Side-chain preferences of a minibinder against a Thalassospira TfoX domain protein

A phenylalanine in a loop, set between a methionine and a pair of glycines, is the landmark of this site on the TfoX N-terminal domain-containing protein from Thalassospira. The design facing it is an 89-residue minibinder. All structures and binding outcomes here are predictions, with no affinity measurements behind them.

Target sequence: MEMAPRAKARNEFVAMLTDLFAPLGHITARRMFGGWGVYCDGTVFGLVAHDVLFLKADDECRAAFEDRQLDMFYPHGPDGVCISYYEIPGEWLEDEDDILPYARIALDAGLRAALNKKPKPKKRAGQTKGGVKVKAKTKSKSAGAGA

Starting binder: SKPAEKVFSMLKRFKSIAKTPKDAAKFMEDLIDTGEYTEESDEGFEELLETDDGDDEISRAIKEGRKLLKKGKMIFTIFFFIMLELIKN

That phenylalanine is target Phe33. Each mutant is compared with the baseline, the best design so far, which at first is the starting binder.

The first mutant changes proline 21 to lysine and phenylalanine 76 to aspartate, and is predicted to bind worse. Position 21, in binder helix 2, touches target Val81 either way. In helix 5, Asp76 keeps the backbone hydrogen bond and packing with target Phe33, but loses the ring's contacts with Leu47 and Phe73, and the binder shifts. A charge in this hydrophobic patch is the likelier cause, though the edits are not separated.

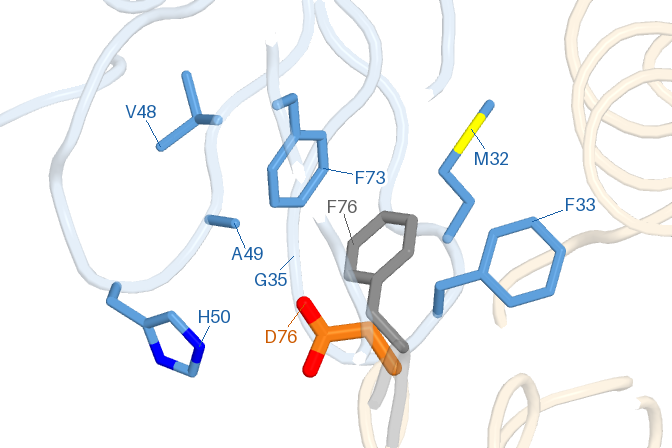
Phenylalanine 76 to aspartate near target Phe33, Ala49 and Phe73, with the old side chain gray, the new one orange and target residues blue. Dashes in these pictures mark polar contacts in a single prediction; a bond that most other predictions lack is treated as absent in the text.

Changing aspartate 42 to isoleucine makes predicted affinity far lower. From binder helix 3, Asp42 hydrogen bonds to the backbone of target Phe33 and Gly34. Isoleucine lies against Met32 and Phe33, but its side chain cannot form such bonds, and packing seems a poor substitute.

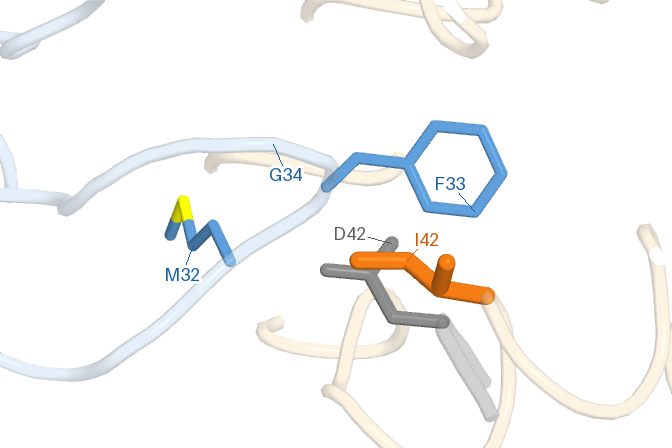
Aspartate 42 to isoleucine beside target Met32, Phe33 and Gly34.

With threonine 77 to serine, the modelled interaction gets stronger, and this mutant becomes the baseline. Thr77, in helix 5, rests on target Pro75 and hydrogen bonds to its backbone. Ser77 instead bonds to target His76 through both backbone and side chain. Shedding the methyl group may let the hydroxyl settle more easily against this loop.

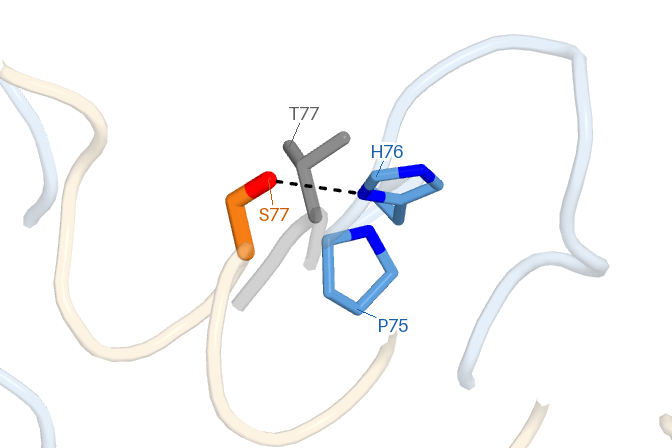
Threonine 77 to serine beside target Pro75 and His76.

Proline 21 to glutamate together with aspartate 42 to histidine is predicted to be very harmful. Glu21 still meets target Val81. His42 keeps a hydrogen bond to the backbone of target Gly34 but loses the one to Phe33, and binder Ser77 loses its side-chain bond to target His76. The bulkier ring probably fits the loop less well than a carboxylate, although Glu21 may share the blame.

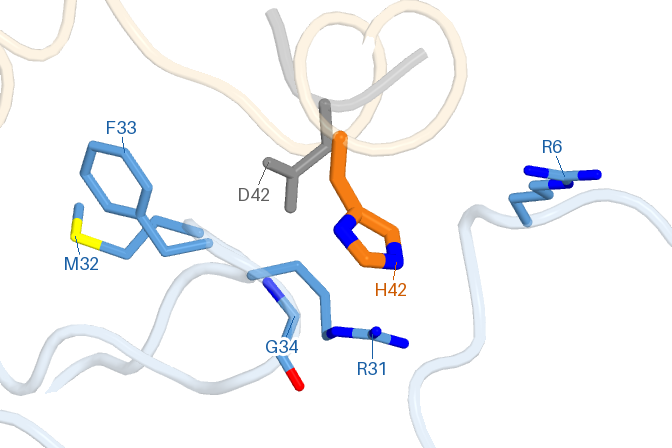
Aspartate 42 to histidine near target Arg31, Met32, Phe33 and Gly34.

Threonine 34 to valine leaves predicted affinity about the same and is not carried forward. Both of these similarly shaped side chains only graze target Lys117 from helix 2, so the hydroxyl appears to add little.

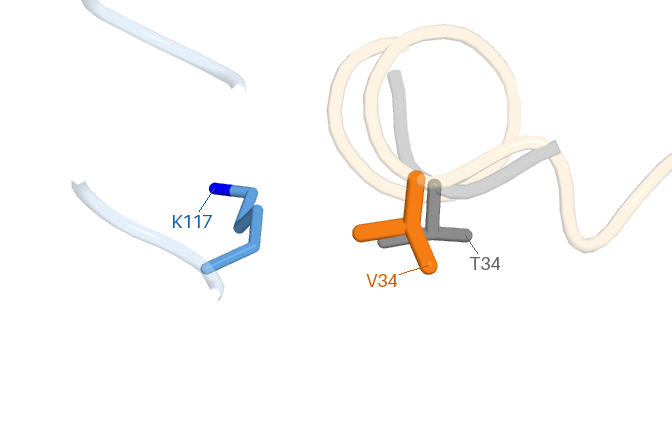
Threonine 34 to valine beside target Lys117.

Shortening glutamate 39 to aspartate is predicted to be harmless but no gain, so the baseline keeps glutamate. Glu39, in helix 3, lies against target Arg31, which aspartate hardly reaches. That contact seems to matter little.

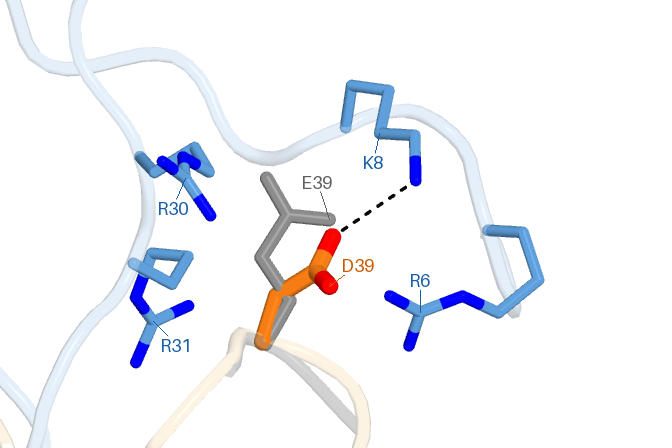
Glutamate 39 to aspartate among target Arg6, Lys8, Arg30 and Arg31.

The next mutant pairs aspartate 33 to leucine with isoleucine 75 to glutamine and is predicted to bind better, so both edits join the baseline. In helix 2, binder position 33 trades a salt bridge with target Lys56 for packing against Ala113 and Lys117. An alanine methyl and the carbon stem of a lysine plausibly make a good seat for leucine. Gln75, in helix 5, touches target Phe33 and Gly34 as isoleucine does, and neighboring binder Met74 gains contact with Gly34. The contacts change most at position 33, but this mutant cannot divide the credit.

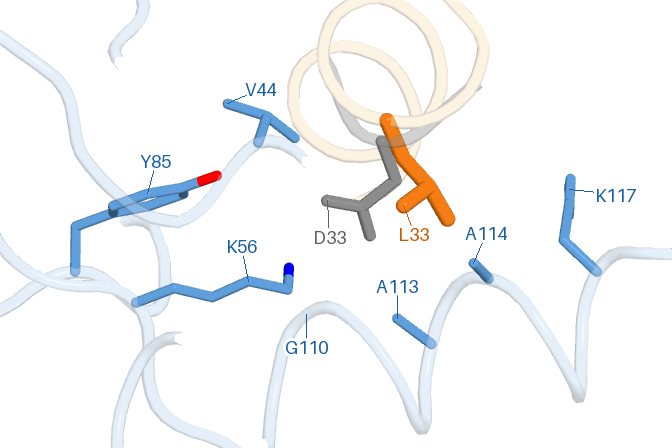
Aspartate 33 to leucine near target Lys56, Ala113 and Lys117.

Combining glutamate 29 to methionine with phenylalanine 80 to glutamine is expected to hurt badly. In the baseline, Glu29 of helix 2 packs against target Ile83 and hydrogen bonds to the backbone of Ser84, while Phe80 of helix 5 covers target Pro75, His76 and Val81. The mutant cannot be placed reliably on the target, so its new contacts are unknown.

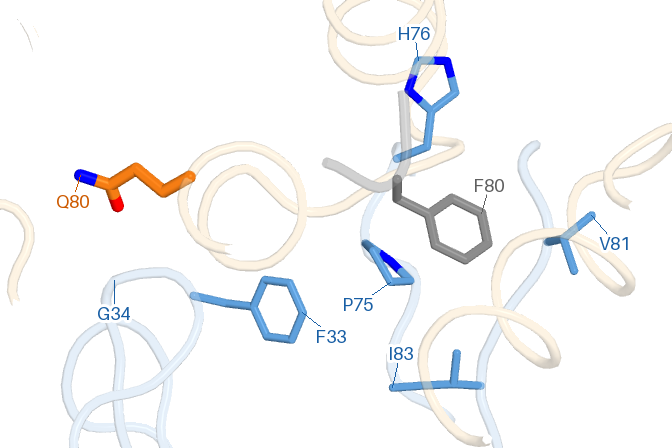
Phenylalanine 80 to glutamine, with the mutant laid onto the baseline pose, near target Pro75, His76 and Val81.

On its own, glutamate 29 to methionine makes the modelled interaction far weaker. Methionine still touches target Ile83 but gives up the bond to the Ser84 backbone. Binder Pro21, Ile32 and Met74 also lose contact with target Val81, Leu47 and Gly34 respectively, while binder Phe76 picks up Pro75. The glutamate's bond may help position the whole binder.

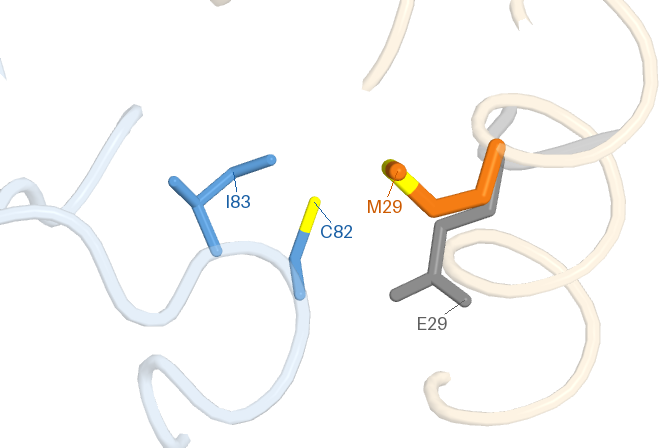
Glutamate 29 to methionine, with the old binder laid onto the new pose, beside target Cys82 and Ile83.

Predicted affinity is also far lower for phenylalanine 80 to glutamine alone. Glutamine merely brushes target Pro75, His76, Val81 and Ile83. A flexible polar chain apparently cannot replace a flat aromatic face, which suits the rings of proline and histidine. Either half of the earlier pair is thus enough for a large predicted loss.

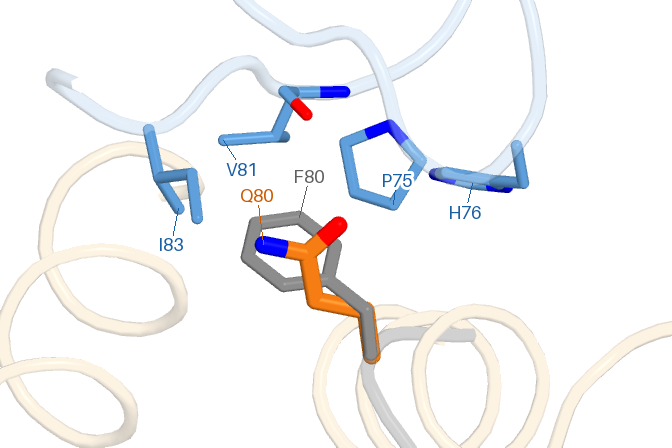
Phenylalanine 80 to glutamine, with the old binder laid onto the new pose, near target Pro75, His76, Val81 and Ile83.

A mutant carrying leucine 33 to valine and glutamate 39 to arginine is predicted to bind far worse. The shorter valine leaves target Ala113 and Lys117 and only skims Val44. Arg39 still packs against target Arg31, now pairing like charges. Binder Glu29 also abandons target Ile83 and Ser84 for a salt bridge with Lys56. Any of these changes could contribute.

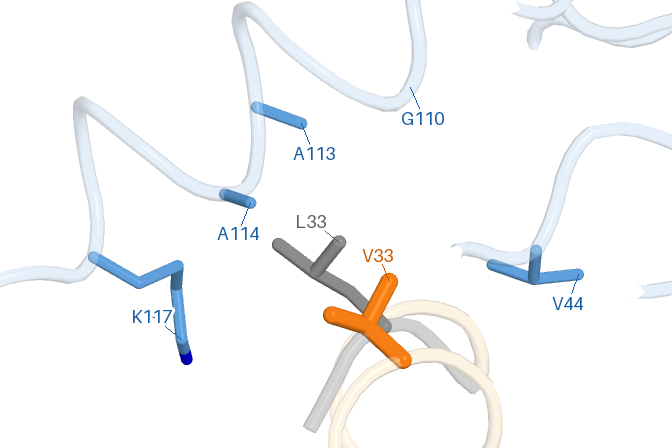
Leucine 33 to valine near target Val44, Ala113 and Lys117.

Glutamate 29 to leucine is predicted to be very harmful. Like methionine, leucine keeps contact with target Ile83 but cannot bond to the Ser84 backbone, and here binder Phe76 also loses touch with target Ala49. The two hydrophobic replacements together suggest that the glutamate's polar tip is what counts.

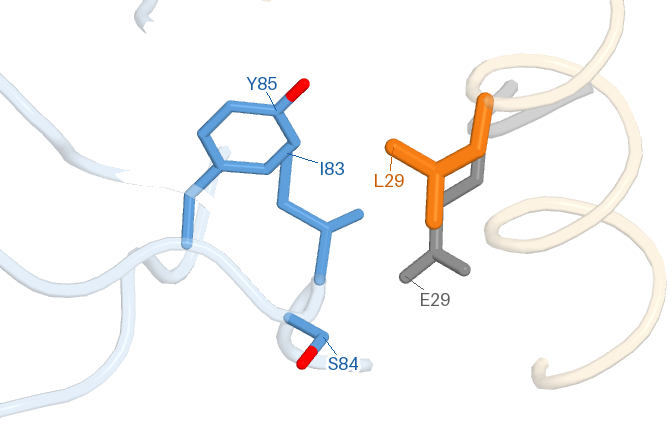
Glutamate 29 to leucine beside target Ile83, Ser84 and Tyr85.

The edit of aspartate 42 to leucine lowers predicted affinity sharply. No trustworthy bound arrangement emerges, so there are no new contacts to read. Leucine's side chain cannot, however, reproduce the aspartate's bonds to the backbone of target Phe33 and Gly34, which fits the results for isoleucine and histidine.

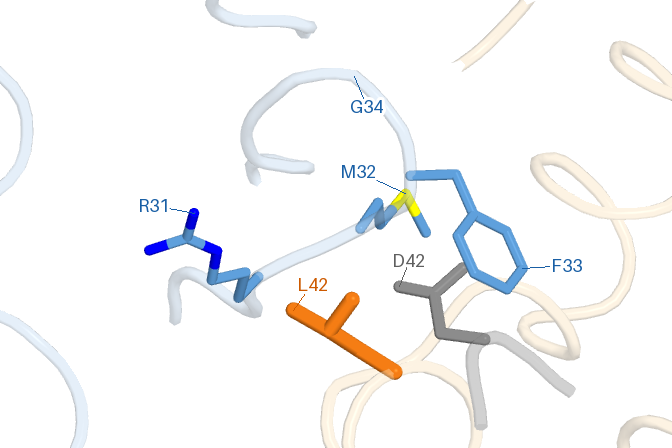
Aspartate 42 to leucine near target Arg31, Met32, Phe33 and Gly34.

With leucine 33 to aspartate and methionine 74 to serine, the modelled interaction gets weaker. Binder Asp33 regains the salt bridge to target Lys56 at the cost of packing on Ala113 and Lys117. In the loop before helix 5, Met74 spans target Gly34, Ala49 and His50, whereas serine reaches only His50. Both edits remove nonpolar contact, and either could be responsible.

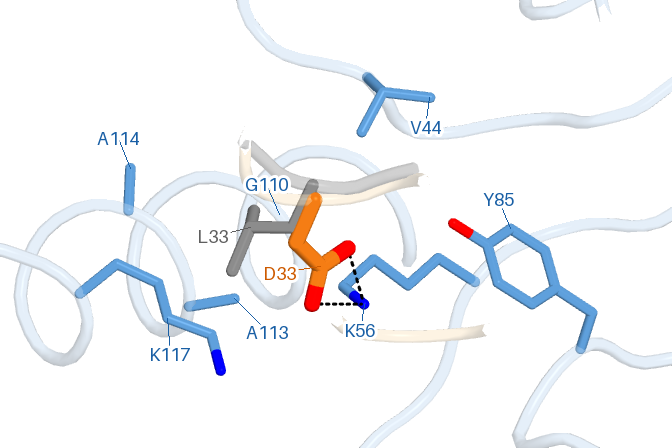
Leucine 33 to aspartate near target Lys56, Ala113 and Lys117.

Leucine 33 to serine, as a single edit, is expected to hurt. Serine loses the packing on target Ala113 and Lys117 and scarcely reaches Val44, and binder Asp30 loses its salt bridge to Lys117. This isolates a contribution from leucine, probably through its length and nonpolar surface.

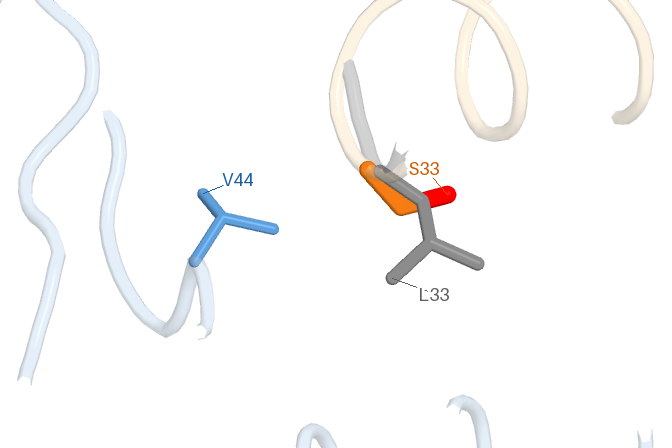
Leucine 33 to serine, with the old binder laid onto the new pose, beside target Val44.

Making phenylalanine 79 to leucine and phenylalanine 80 to tyrosine together gives far lower predicted affinity. Both helix 5 positions keep their target partners, Phe33 for Leu79 and Pro75, His76 and Val81 for Tyr80, so their own contacts do not explain the drop. Elsewhere, binder Phe76 exchanges target Leu47 and Ala49 for Pro75 and Ile83, and binder Tyr37 loses Met32. This repacking may be the cause, but it cannot be assigned to either edit.

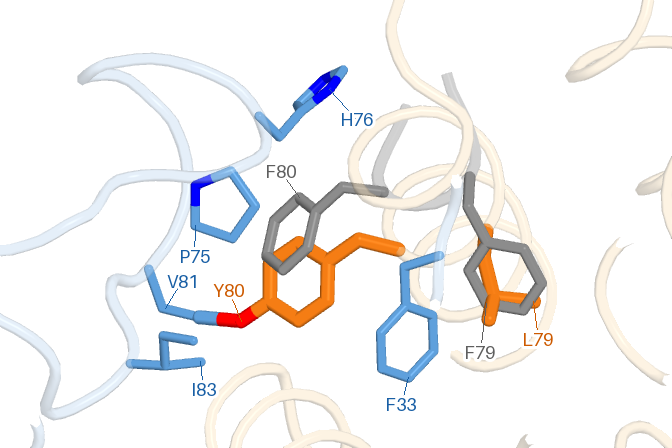
Phenylalanine 79 to leucine and phenylalanine 80 to tyrosine near target Phe33, Pro75, His76 and Val81.

Trimming phenylalanine 76 to alanine gives a mutant predicted to bind worse. The backbone hydrogen bond and contact with target Phe33 survive, but packing against Leu47, Ala49 and Phe73 disappears. Since alanine adds no charge, the ring itself appears to matter by filling this patch.

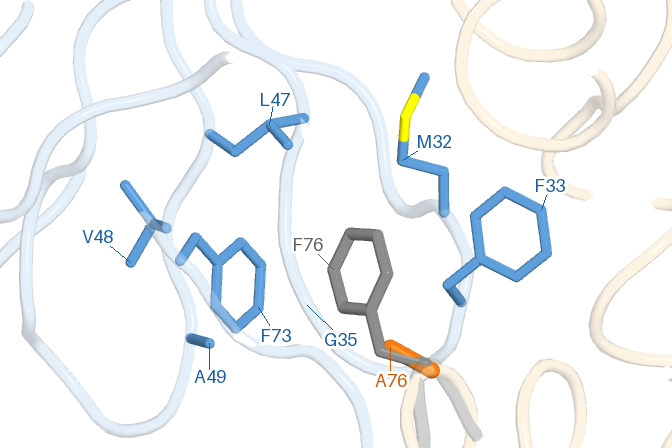
Phenylalanine 76 to alanine among target Phe33, Leu47, Ala49 and Phe73.

The best design of the series carries threonine 77 to serine, aspartate 33 to leucine and isoleucine 75 to glutamine. It is predicted to bind far better than the starting binder, and its interface is modelled with confidence.

Final binder: SKPAEKVFSMLKRFKSIAKTPKDAAKFMEDLILTGEYTEESDEGFEELLETDDGDDEISRAIKEGRKLLKKGKMQFSIFFFIMLELIKN

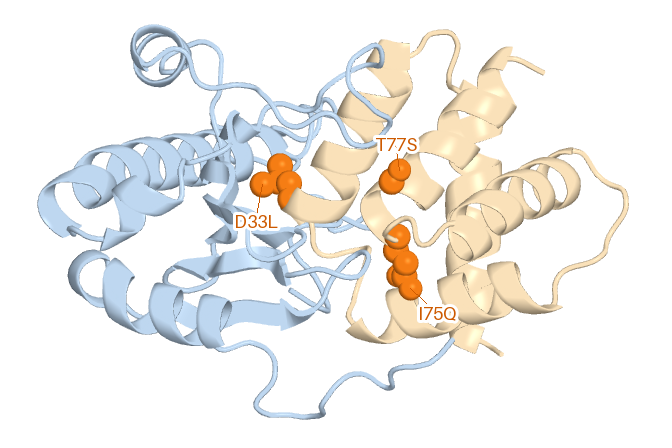
The whole final complex, with the target pale blue, the binder pale orange and the side chains that differ from the start as orange spheres.

The predictions favor a binder that offers carboxylates to the backbone of the target's loops: aspartate at binder position 42 for target Phe33 and Gly34, and glutamate at 29 for Ser84. They also favor phenylalanine at 80 over target Pro75, His76 and Val81, phenylalanine at 76 against target Phe33, Leu47, Ala49 and Phe73, and leucine at 33 to reach target Ala113 and Lys117.

Serine is preferred to threonine at binder position 77, though the reason is uncertain, since in the final model it bonds to the backbone of target Pro75 instead of to His76. Binder Gln75 is compatible but never tested alone, and Pro21, Met74 and Phe79 are changed only in pairs, so their separate worth is unknown. Valine at 34 and aspartate at 39 are tolerated. The predictions argue most strongly against hydrophobic replacements at 29 and 42 and glutamine at 80, and also against removing the ring at 76 or shortening the leucine at 33.